# Side-chain swaps in a nanobody against Listeria Immunity protein 8

The starting design is a 121-residue nanobody that sits across strands and helices of Immunity protein 8 from Listeria, using all three CDR loops and some framework. None of these binders has been made or tested, so all structures and binding effects are predictions.

Target: MKKQNRLELVLLQEIHSTELDLPLKEWQPSPQEEIYLVVDMFIGTNDVKKGGNYFYVLVVTPGAINKLQHVPKEKRKLIVMEHYSYDLLLKKIEIILEKCSKENWDDSCQALQNYFYWEFENYKS

Starting nanobody: EVQLVESGGGVVQPGGSLRLSCAASGFTYIILGMYWYRQAAGIERELIASIFLLGTTKYVKSVKGRFTISRDNSENTMYLQMNSLRAEDTGLYYCATYGNTEGSDRRAFHWGQGTLVTVSS

Predicted starting complex, target first:
């Protein structure tokens, strides 16, 4: 049957960090001003049959940026936070998803790669 | 836990207007995007409108130009202004958010109970 023009969303379906022994939403770092963490995300659409893709990003406070001297500035994909909080992290990610949302997943996925490291960026289908 | 309560549904003639409201409460995380879905008899629940944190809106083609989604950030209330209603707009309208699930790293849609809109002469 002919499909309707369906509205496609870009959704953060899962968020965690493999560097932590507990769920990211339960993590309460101290101090919140000295953070350097790899955050992993599963991002997909509102169509459950399409699945999604893994991405990651470095979440850092300003004082921790010195630890990135080995990565050229133009290649750094960062979320910079003065004070870490889970809610603020979700807000910053959502803003990126909103800016990267295009008419189809392939274009959205390409736009997301400007902000996040894409797990499959060197793979062939 | 997030609770969503829709209101504003009713019976209206073709060409008429309705304004739906959705009040969100009980959330432990910021409500980032809010969505309207509708379900007609015998059809899958359909995403029809979305509004995001920065105010970007998206609409399915069948409602674009006729429906307007809006959001009152101070009250976590979302609205759907429905104009130029047609018989095919009849259905159960659901408010939704997308966010965390208890006990899991997974995120999911959280649904209201729905409000019925009937467009008939």
């Amino acid at each position: 049957m002919k499909k309707q023009n369906r509205l496609e969303l870009v959704l953060l379906q899962e968020i965690h960090s493999t560097e932590l022994d507990l769920p990211l939403k339960e993590w309460q770092p101290s101090p919140q001003e000295e953070i350097y963490l790899v955050v992993d995300m599963f991002i997909g659409t509102n169509d459950v049959k399409k699945g999604g893709n893994y991405f990651y990003v470095l979440v850092v406070t300003p004082g921790a940026i010195n630890k990135l001297q080995h990565v050229p500035k133009e290649k750094r994909k960062l979320i910079v936070m003065e004070h870490y909080s889970y809610d603020l992290l979700l807000k910053k990610i959502e803003i990126i998803l909103e800016k990267c949302s295009k008419e189809n997943w392939d274009d959205s996925c390409q736009a997301l790669q400007n902000y996040f490291y894409w797990e499959f960026e060197n793979y062939k289908s | 836990e997030v609770q969503l309560v829709e209101s504003g549904g009713g019976v209206v003639q073709p060409g008429g207007s309705l304004r739906l409201s959705c009040a969100a409460s009980g959330f432990t995380y910021i409500i980032l995007g809010m969505y309207w879905y509708r379900q007609a008899a015998g059809i899958e629940r359909e995403l029809i409108a979305s509004i995001f944190l920065l105010g970007t809106t998206k609409y399915v083609k069948s409602v674009k130009g006729r429906f307007t989604i809006s959001r009152d950030n101070s009250e976590n209330t979302m609205y759907l202004q429905m104009n130029s209603l047609r018989a095919e707009d009849t259905g159960l309208y659901y408010c939704a958010t997308y966010g965390n699930t208890e006990g899991s790293d997974r995120r999911a849609f959280h649904w209201g109970q729905g409000t019925l809109v009937t467009v008939s002469s």

Residues are numbered sequentially along each chain, not by an antibody scheme.

In CDR1 and CDR2, binder I30, L32, L53 and L54 lie along the target helix carrying L90, K91, E94 and I95, while binder F52 spans target L9 and E98. In CDR3, Y98 and F109 rest on target L11, and binder R107 pairs its backbone with that of target Q13. Framework E44 forms a salt bridge with target R6.

Each mutant changes the nanobody and is compared with the template, the best design so far.

## What do T to M at position 101 and D to H at position 105 do?

Result: The pair is predicted to be strongly deleterious, and the template stays.

Binder T101 makes a backbone hydrogen bond to target K25, and binder D105 lies against target E14 and H16. Larger side chains may crowd this part of CDR3, but the mutant has no reliable pose to confirm that.

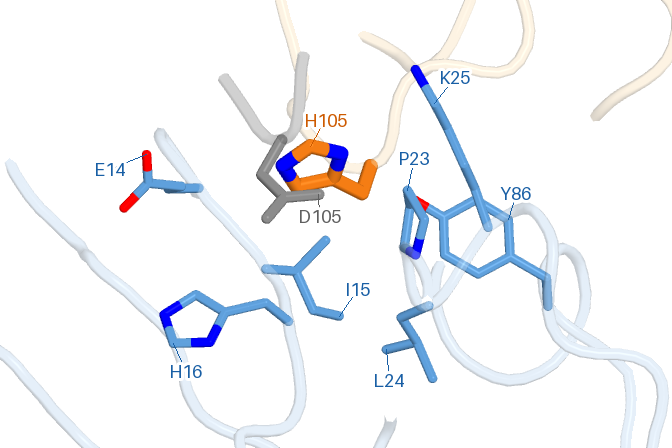
D to H at position 105, overlaid on the template pose near target E14, H16 and K25, with the old side chain gray, the new one orange and target residues blue. Here and below, any dashes link polar atoms that lie close in one sampled model; the text counts only contacts that most of the models share.

## How do G to E at position 103 and F to Q at position 109 fare?

Result: By the model, this mutant is far less likely to bind.

Binder G103 only grazes target K25, whereas binder F109 covers target L9, L11 and N46. The mutant cannot be placed confidently. Polar glutamine may suit the leucines poorly, or the loop may need glycine's flexibility.

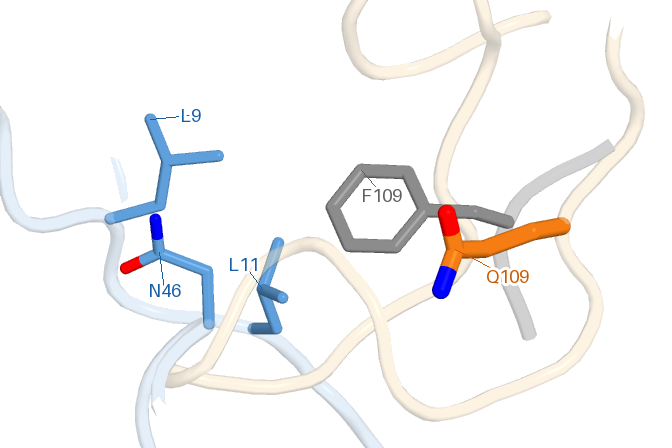
F to Q at position 109, overlaid on the template pose beside target L9, L11 and N46.

## What about Y to H at position 29 and Y to I at position 35?

Result: The mutations are predicted to be beneficial, and both enter the template.

Binder Y29 hardly reaches target D87, but H29 hydrogen-bonds to it and rests against target Y86. Histidine's ring NH is a natural partner for a carboxylate. Binder I35 keeps the contact with target L9, and binder L53 gains a backbone hydrogen bond to target E98, so the benefit could have several sources.

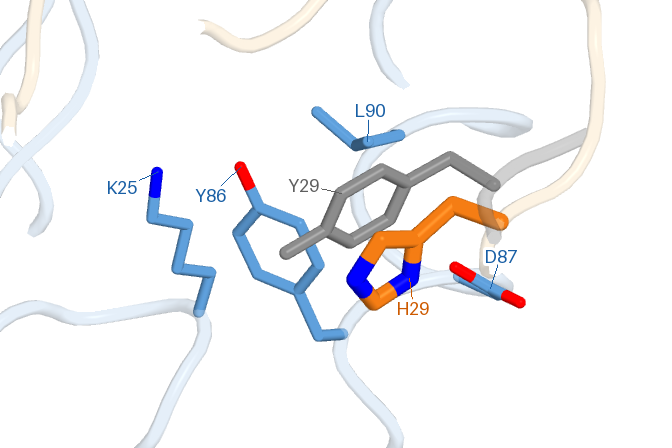
Y to H at position 29, with target Y86 and D87.

## What follows from F to R at position 52 and N to S at position 100?

Result: Together they are predicted to destabilize the complex, and neither is kept.

Binder R52 gains a salt bridge with target E94 and hydrogen bonds to target V10 and S101, but gives up the ring's packing against target L9. Binder S100 loses the hydrogen bond to target Y86. The new polar contacts apparently do not repay these losses.

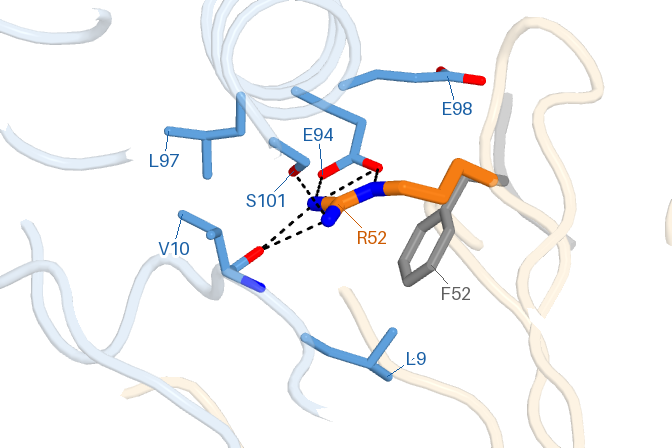
F to R at position 52, among target L9, V10, E94 and S101.

## How do I to P at position 30 and Y to L at position 59 perform?

Result: This mutant is more likely to bind, by the model, and becomes the template.

Binder I30 by now rests on target D87, while P30 touches both D87 and K91. Binder position 59 only brushes target L7 either way. Elsewhere, binder L32 reaches target K91 and binder L54 reaches target K99. Proline may steady CDR1 against the helix, though its effect is not isolated.

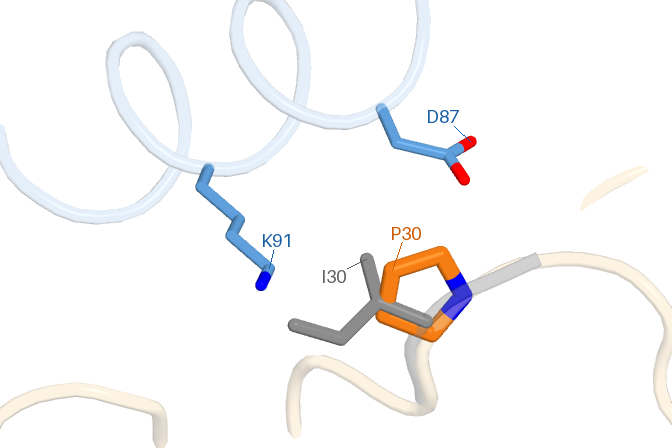
I to P at position 30, beside target D87 and K91.

## What happens with P to K at position 30 and L to R at position 32?

Result: The change is predicted to be very harmful and is dropped.

Binder P30 and L32 both lean on target K91. Placing two positive charges beside that lysine could cause repulsion despite the acids nearby, though no dependable pose emerges.

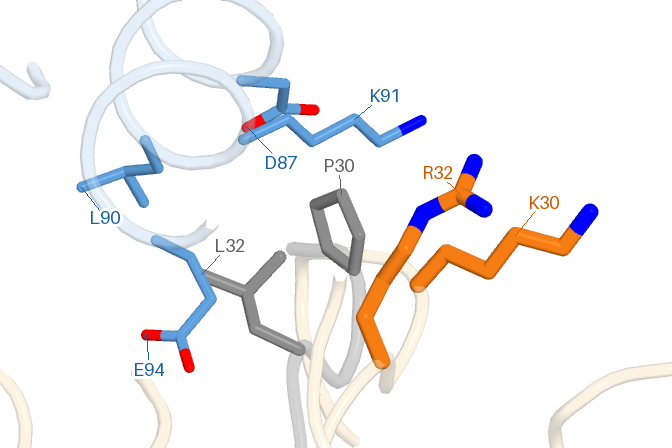
P to K at position 30 and L to R at position 32, overlaid on the template pose near target D87, K91 and E94.

## And P to W at position 30 with S to L at position 50?

Result: These mutations are predicted to destabilize the complex severely.

Binder P30 fits against target D87 and K91, and binder S50 skims target L9. Both replacements are bulkier and may not fit, but the mutant's placement is too uncertain to tell.

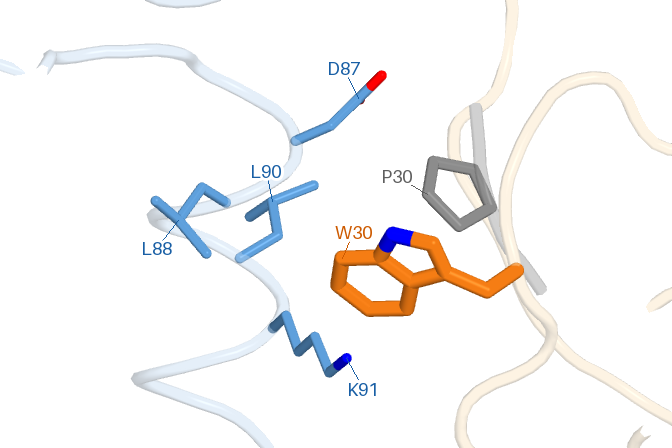
P to W at position 30, with target D87, L88, L90 and K91.

## What do S to I at position 50 and K to Q at position 58 do?

Result: The model makes this mutant much less likely to bind.

Binder K58 lies on target L7 and hydrogen-bonds to target E8 and S101. With no trustworthy mutant pose, losing those bonds and crowding target L9 with binder I50 both remain possible causes.

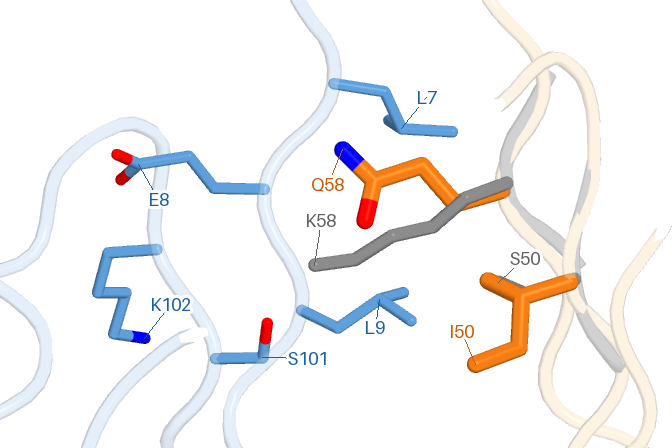
S to I at position 50 and K to Q at position 58, overlaid on the template pose near target L7, L9 and S101.

## How do N to P at position 100 and R to F at position 107 fare?

Result: The pair is predicted to stabilize the complex and joins the template.

Binder F107 keeps arginine's backbone pairing with target Q13. It loses a hydrogen bond to target L12 but extends its packing to target E14, I15 and L90. Binder P100 trades a hydrogen bond with target Y86 for contact with L90. Nonpolar side chains seem to suit this leucine and isoleucine patch.

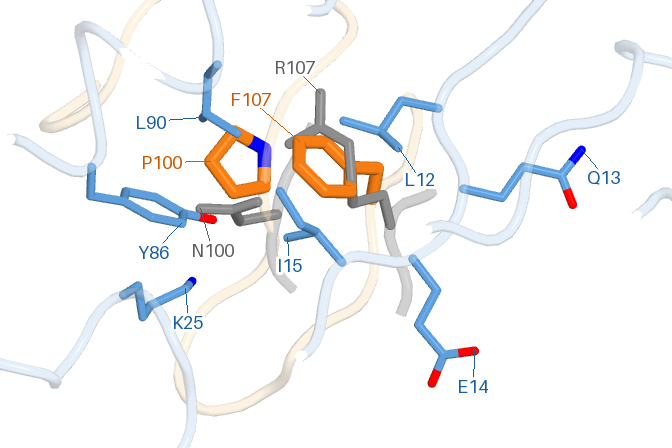
N to P at position 100 and R to F at position 107, with target Q13, I15, Y86 and L90.

## What about F to V at position 52 and F to Y at position 109?

Result: A strongly deleterious effect is predicted, so the template is unchanged.

Binder F52 touches target L9, L11, E94 and E98, while the shorter valine reaches only E98. Binder Y109 scarcely meets target L11, and binder L53 and L54 lose their backbone hydrogen bonds to target E98. Thinner coverage of the leucines is a plausible cause.

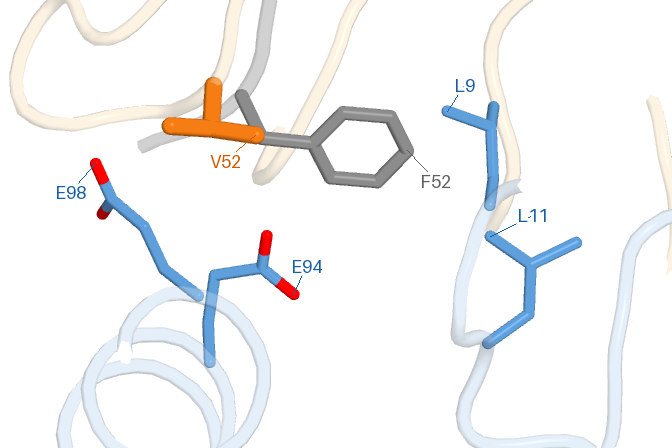
F to V at position 52, among target L9, L11, E94 and E98.

## What follows from F to R at position 52 and F to Y at position 107?

Result: This combination is predicted to be very harmful.

Binder R52 again forms a salt bridge with target E94, leaving target L9 and L11. Binder Y107 keeps the backbone pairing but loses target E14, I15 and L90, perhaps because its hydroxyl is hard to accommodate. Both sites give up nonpolar contact.

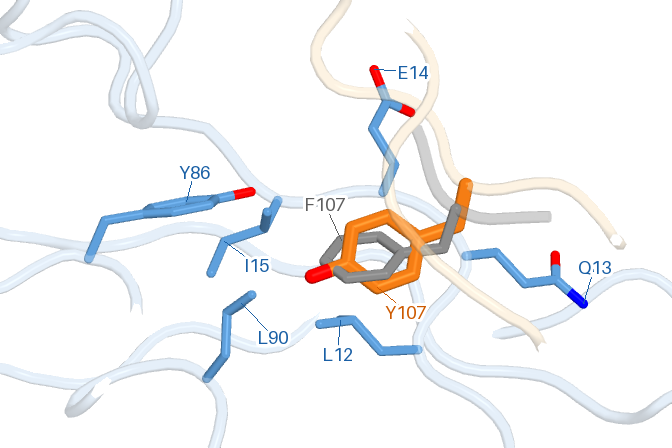
F to Y at position 107, near target Q13, I15 and L90.

## How do K to E at position 58 and Y to W at position 98 perform?

Result: The pair is predicted to be roughly neutral and is not carried forward.

Binder E58 still lies on target L7 but loses the hydrogen bonds to target E8 and S101. Binder W98 preserves tyrosine's contacts with target L11 and L12 and adds Q13. Either the lysine's bonds matter little or the mutations offset each other.

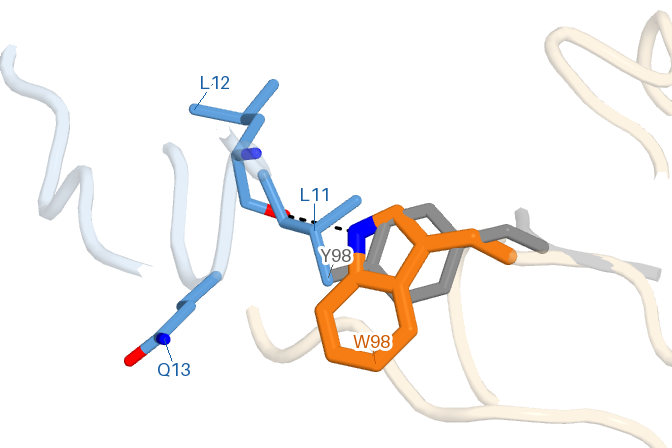
Y to W at position 98, with target L11, L12 and Q13.

## What happens with F to P at position 52 and Y to R at position 98?

Result: Binding is far less likely, by the model.

Binder F52 and Y98 both cover target L11. Removing both rings probably strips away that packing, and proline may distort CDR2, although the mutant has no convincing pose to inspect.

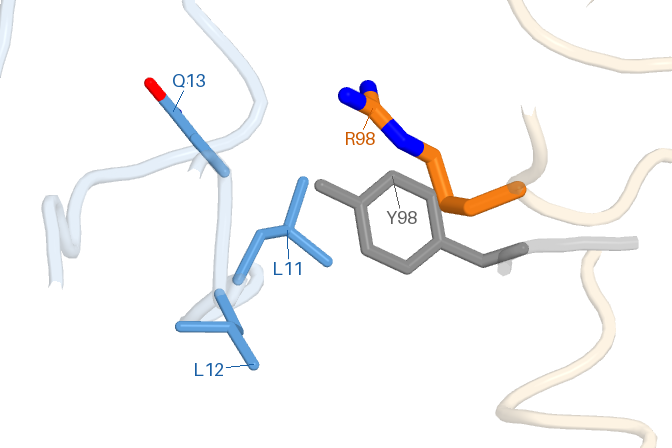
Y to R at position 98, overlaid on the template pose beside target L11, L12 and Q13.

## And T to S at position 101 with F to M at position 107?

Result: The mutations are predicted to be harmless but bring no clear gain, so the template stays.

Binder S101 keeps the backbone hydrogen bond to target K25. Binder M107 retains target L12, Q13 and I15 while losing E14 and L90, which suggests a flexible nonpolar chain can stand in for the ring.

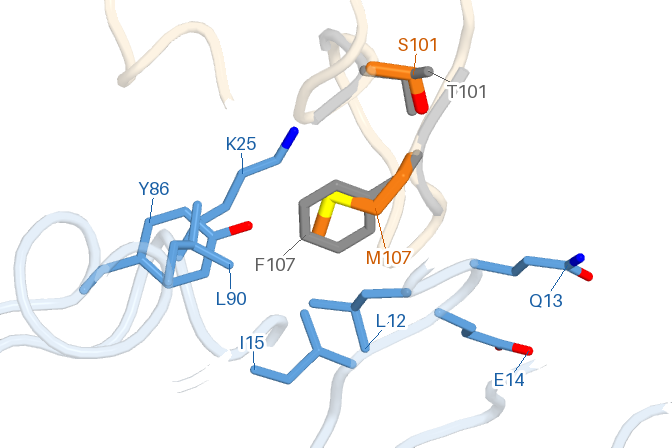
T to S at position 101 and F to M at position 107, with target L12, Q13, I15 and K25.

## What do D to E at position 105 and F to V at position 109 do?

Result: They are predicted to be deleterious.

The longer binder E105 brings its negative charge close to target E14 and loses the hydrogen bond to the backbone of target L24. Binder V109 no longer reaches target L11. Repulsion and lost packing may both contribute.

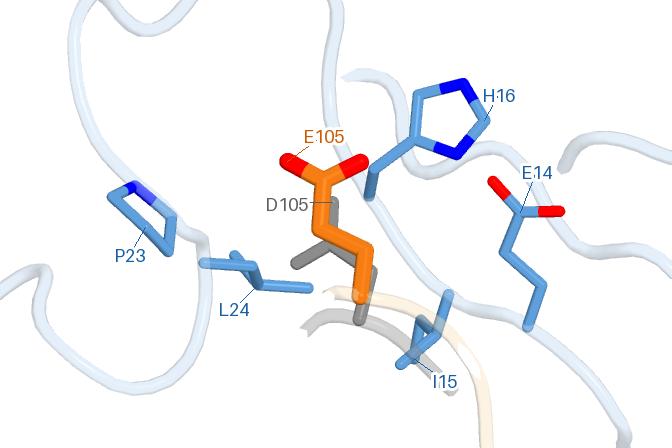
D to E at position 105, near target E14, H16 and L24.

## How do L to W at position 32 and F to Y at position 52 fare?

Result: The model predicts a large destabilization of the complex.

Binder W32 leaves target L90 for V10 and L11. Binder Y52 hydrogen-bonds to target S101 but loses L9, L11 and E94. The tryptophan may displace that ring, or the new hydroxyl may draw it off the leucines.

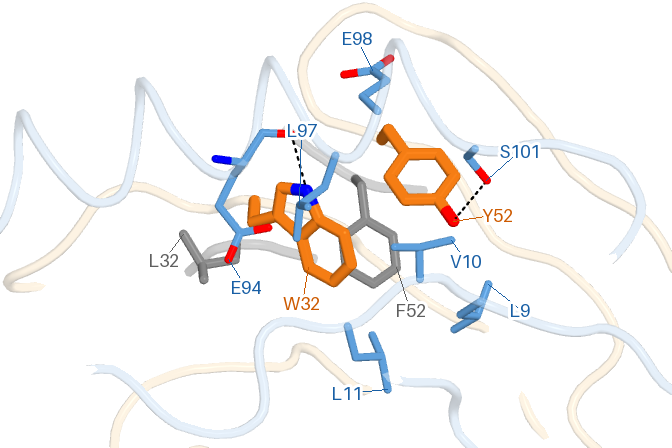
L to W at position 32 and F to Y at position 52, among target L9, L11, E94 and S101.

## What about P to T at position 30 and S to P at position 50?

Result: This mutant is less likely to bind, by the model.

Binder T30 gains hydrogen bonds to target D87, but binder H29 loses its own. Binder P50 settles on target L9, while binder F52 loses target L11 and E94. The new contacts appear to come at their neighbors' expense.

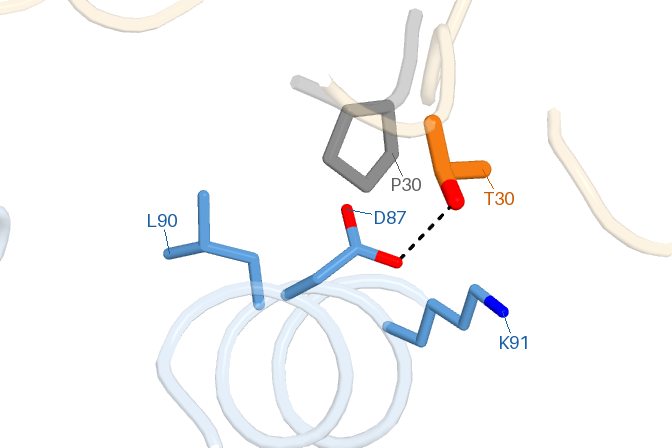
P to T at position 30, beside target D87, L90 and K91.

## What follows from F to R at position 52 and Y to S at position 98?

Result: The pair is predicted to be highly deleterious.

Binder F52 and Y98 together cover target L9, L11 and L12. No reliable pose is found for the mutant, but charged arginine and small serine are probably poor partners for those leucines.

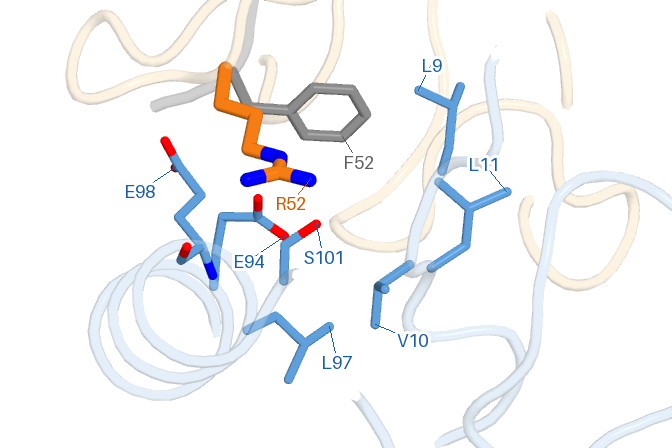
F to R at position 52, overlaid on the template pose near target L9, L11 and E94.

## The resulting design and what the target wants

The best design overall carries Y to H at position 29, I to P at position 30, Y to I at position 35, Y to L at position 59, N to P at position 100 and R to F at position 107. By the model, it is far more likely to bind than the start, and its predicted interface is confident.

Final nanobody: EVQLVESGGGVVQPGGSLRLSCAASGFTHPILGMIWYRQAAGIERELIASIFLLGTTKLVKSVKGRFTISRDNSENTMYLQMNSLRAEDTGLYYCATYGPTEGSDRFAFHWGQGTLVTVSS

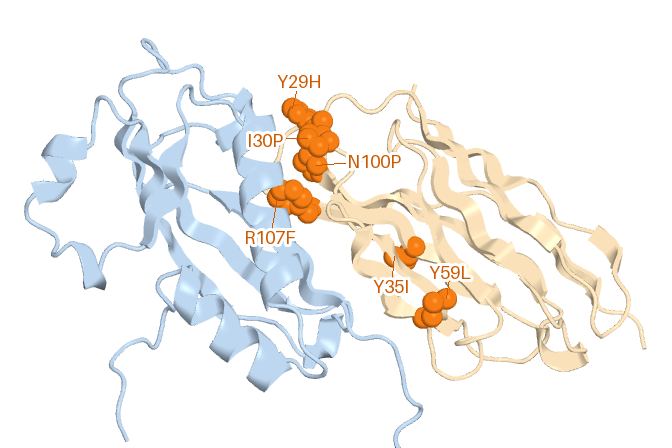
The whole final complex, with the target pale blue, the binder pale orange and side chains that differ from the start as orange spheres.

Because every mutant carries two mutations, preferences at single positions are inferences. The predictions chiefly favor nonpolar cover for the target's strands: phenylalanine at binder position 52 over target L9 and L11, an aromatic ring at binder 98, and phenylalanine at binder 109. Phenylalanine or methionine at binder 107 suits target L12 and I15 while preserving the backbone pairing with target Q13.

Along the helix, they favor binder H29 hydrogen-bonding to target D87, with binder P30, L32 and P100 packed around target L90 and K91. In CDR3, they favor a small residue at binder 101 and the short aspartate at 105, near target E14.

They argue against bulk at binder positions 30, 32 and 50, positive charges beside target K91, and above all replacing binder F52. Every mutant lacking that phenylalanine is predicted to fare worse, even when it gains a salt bridge or hydrogen bonds.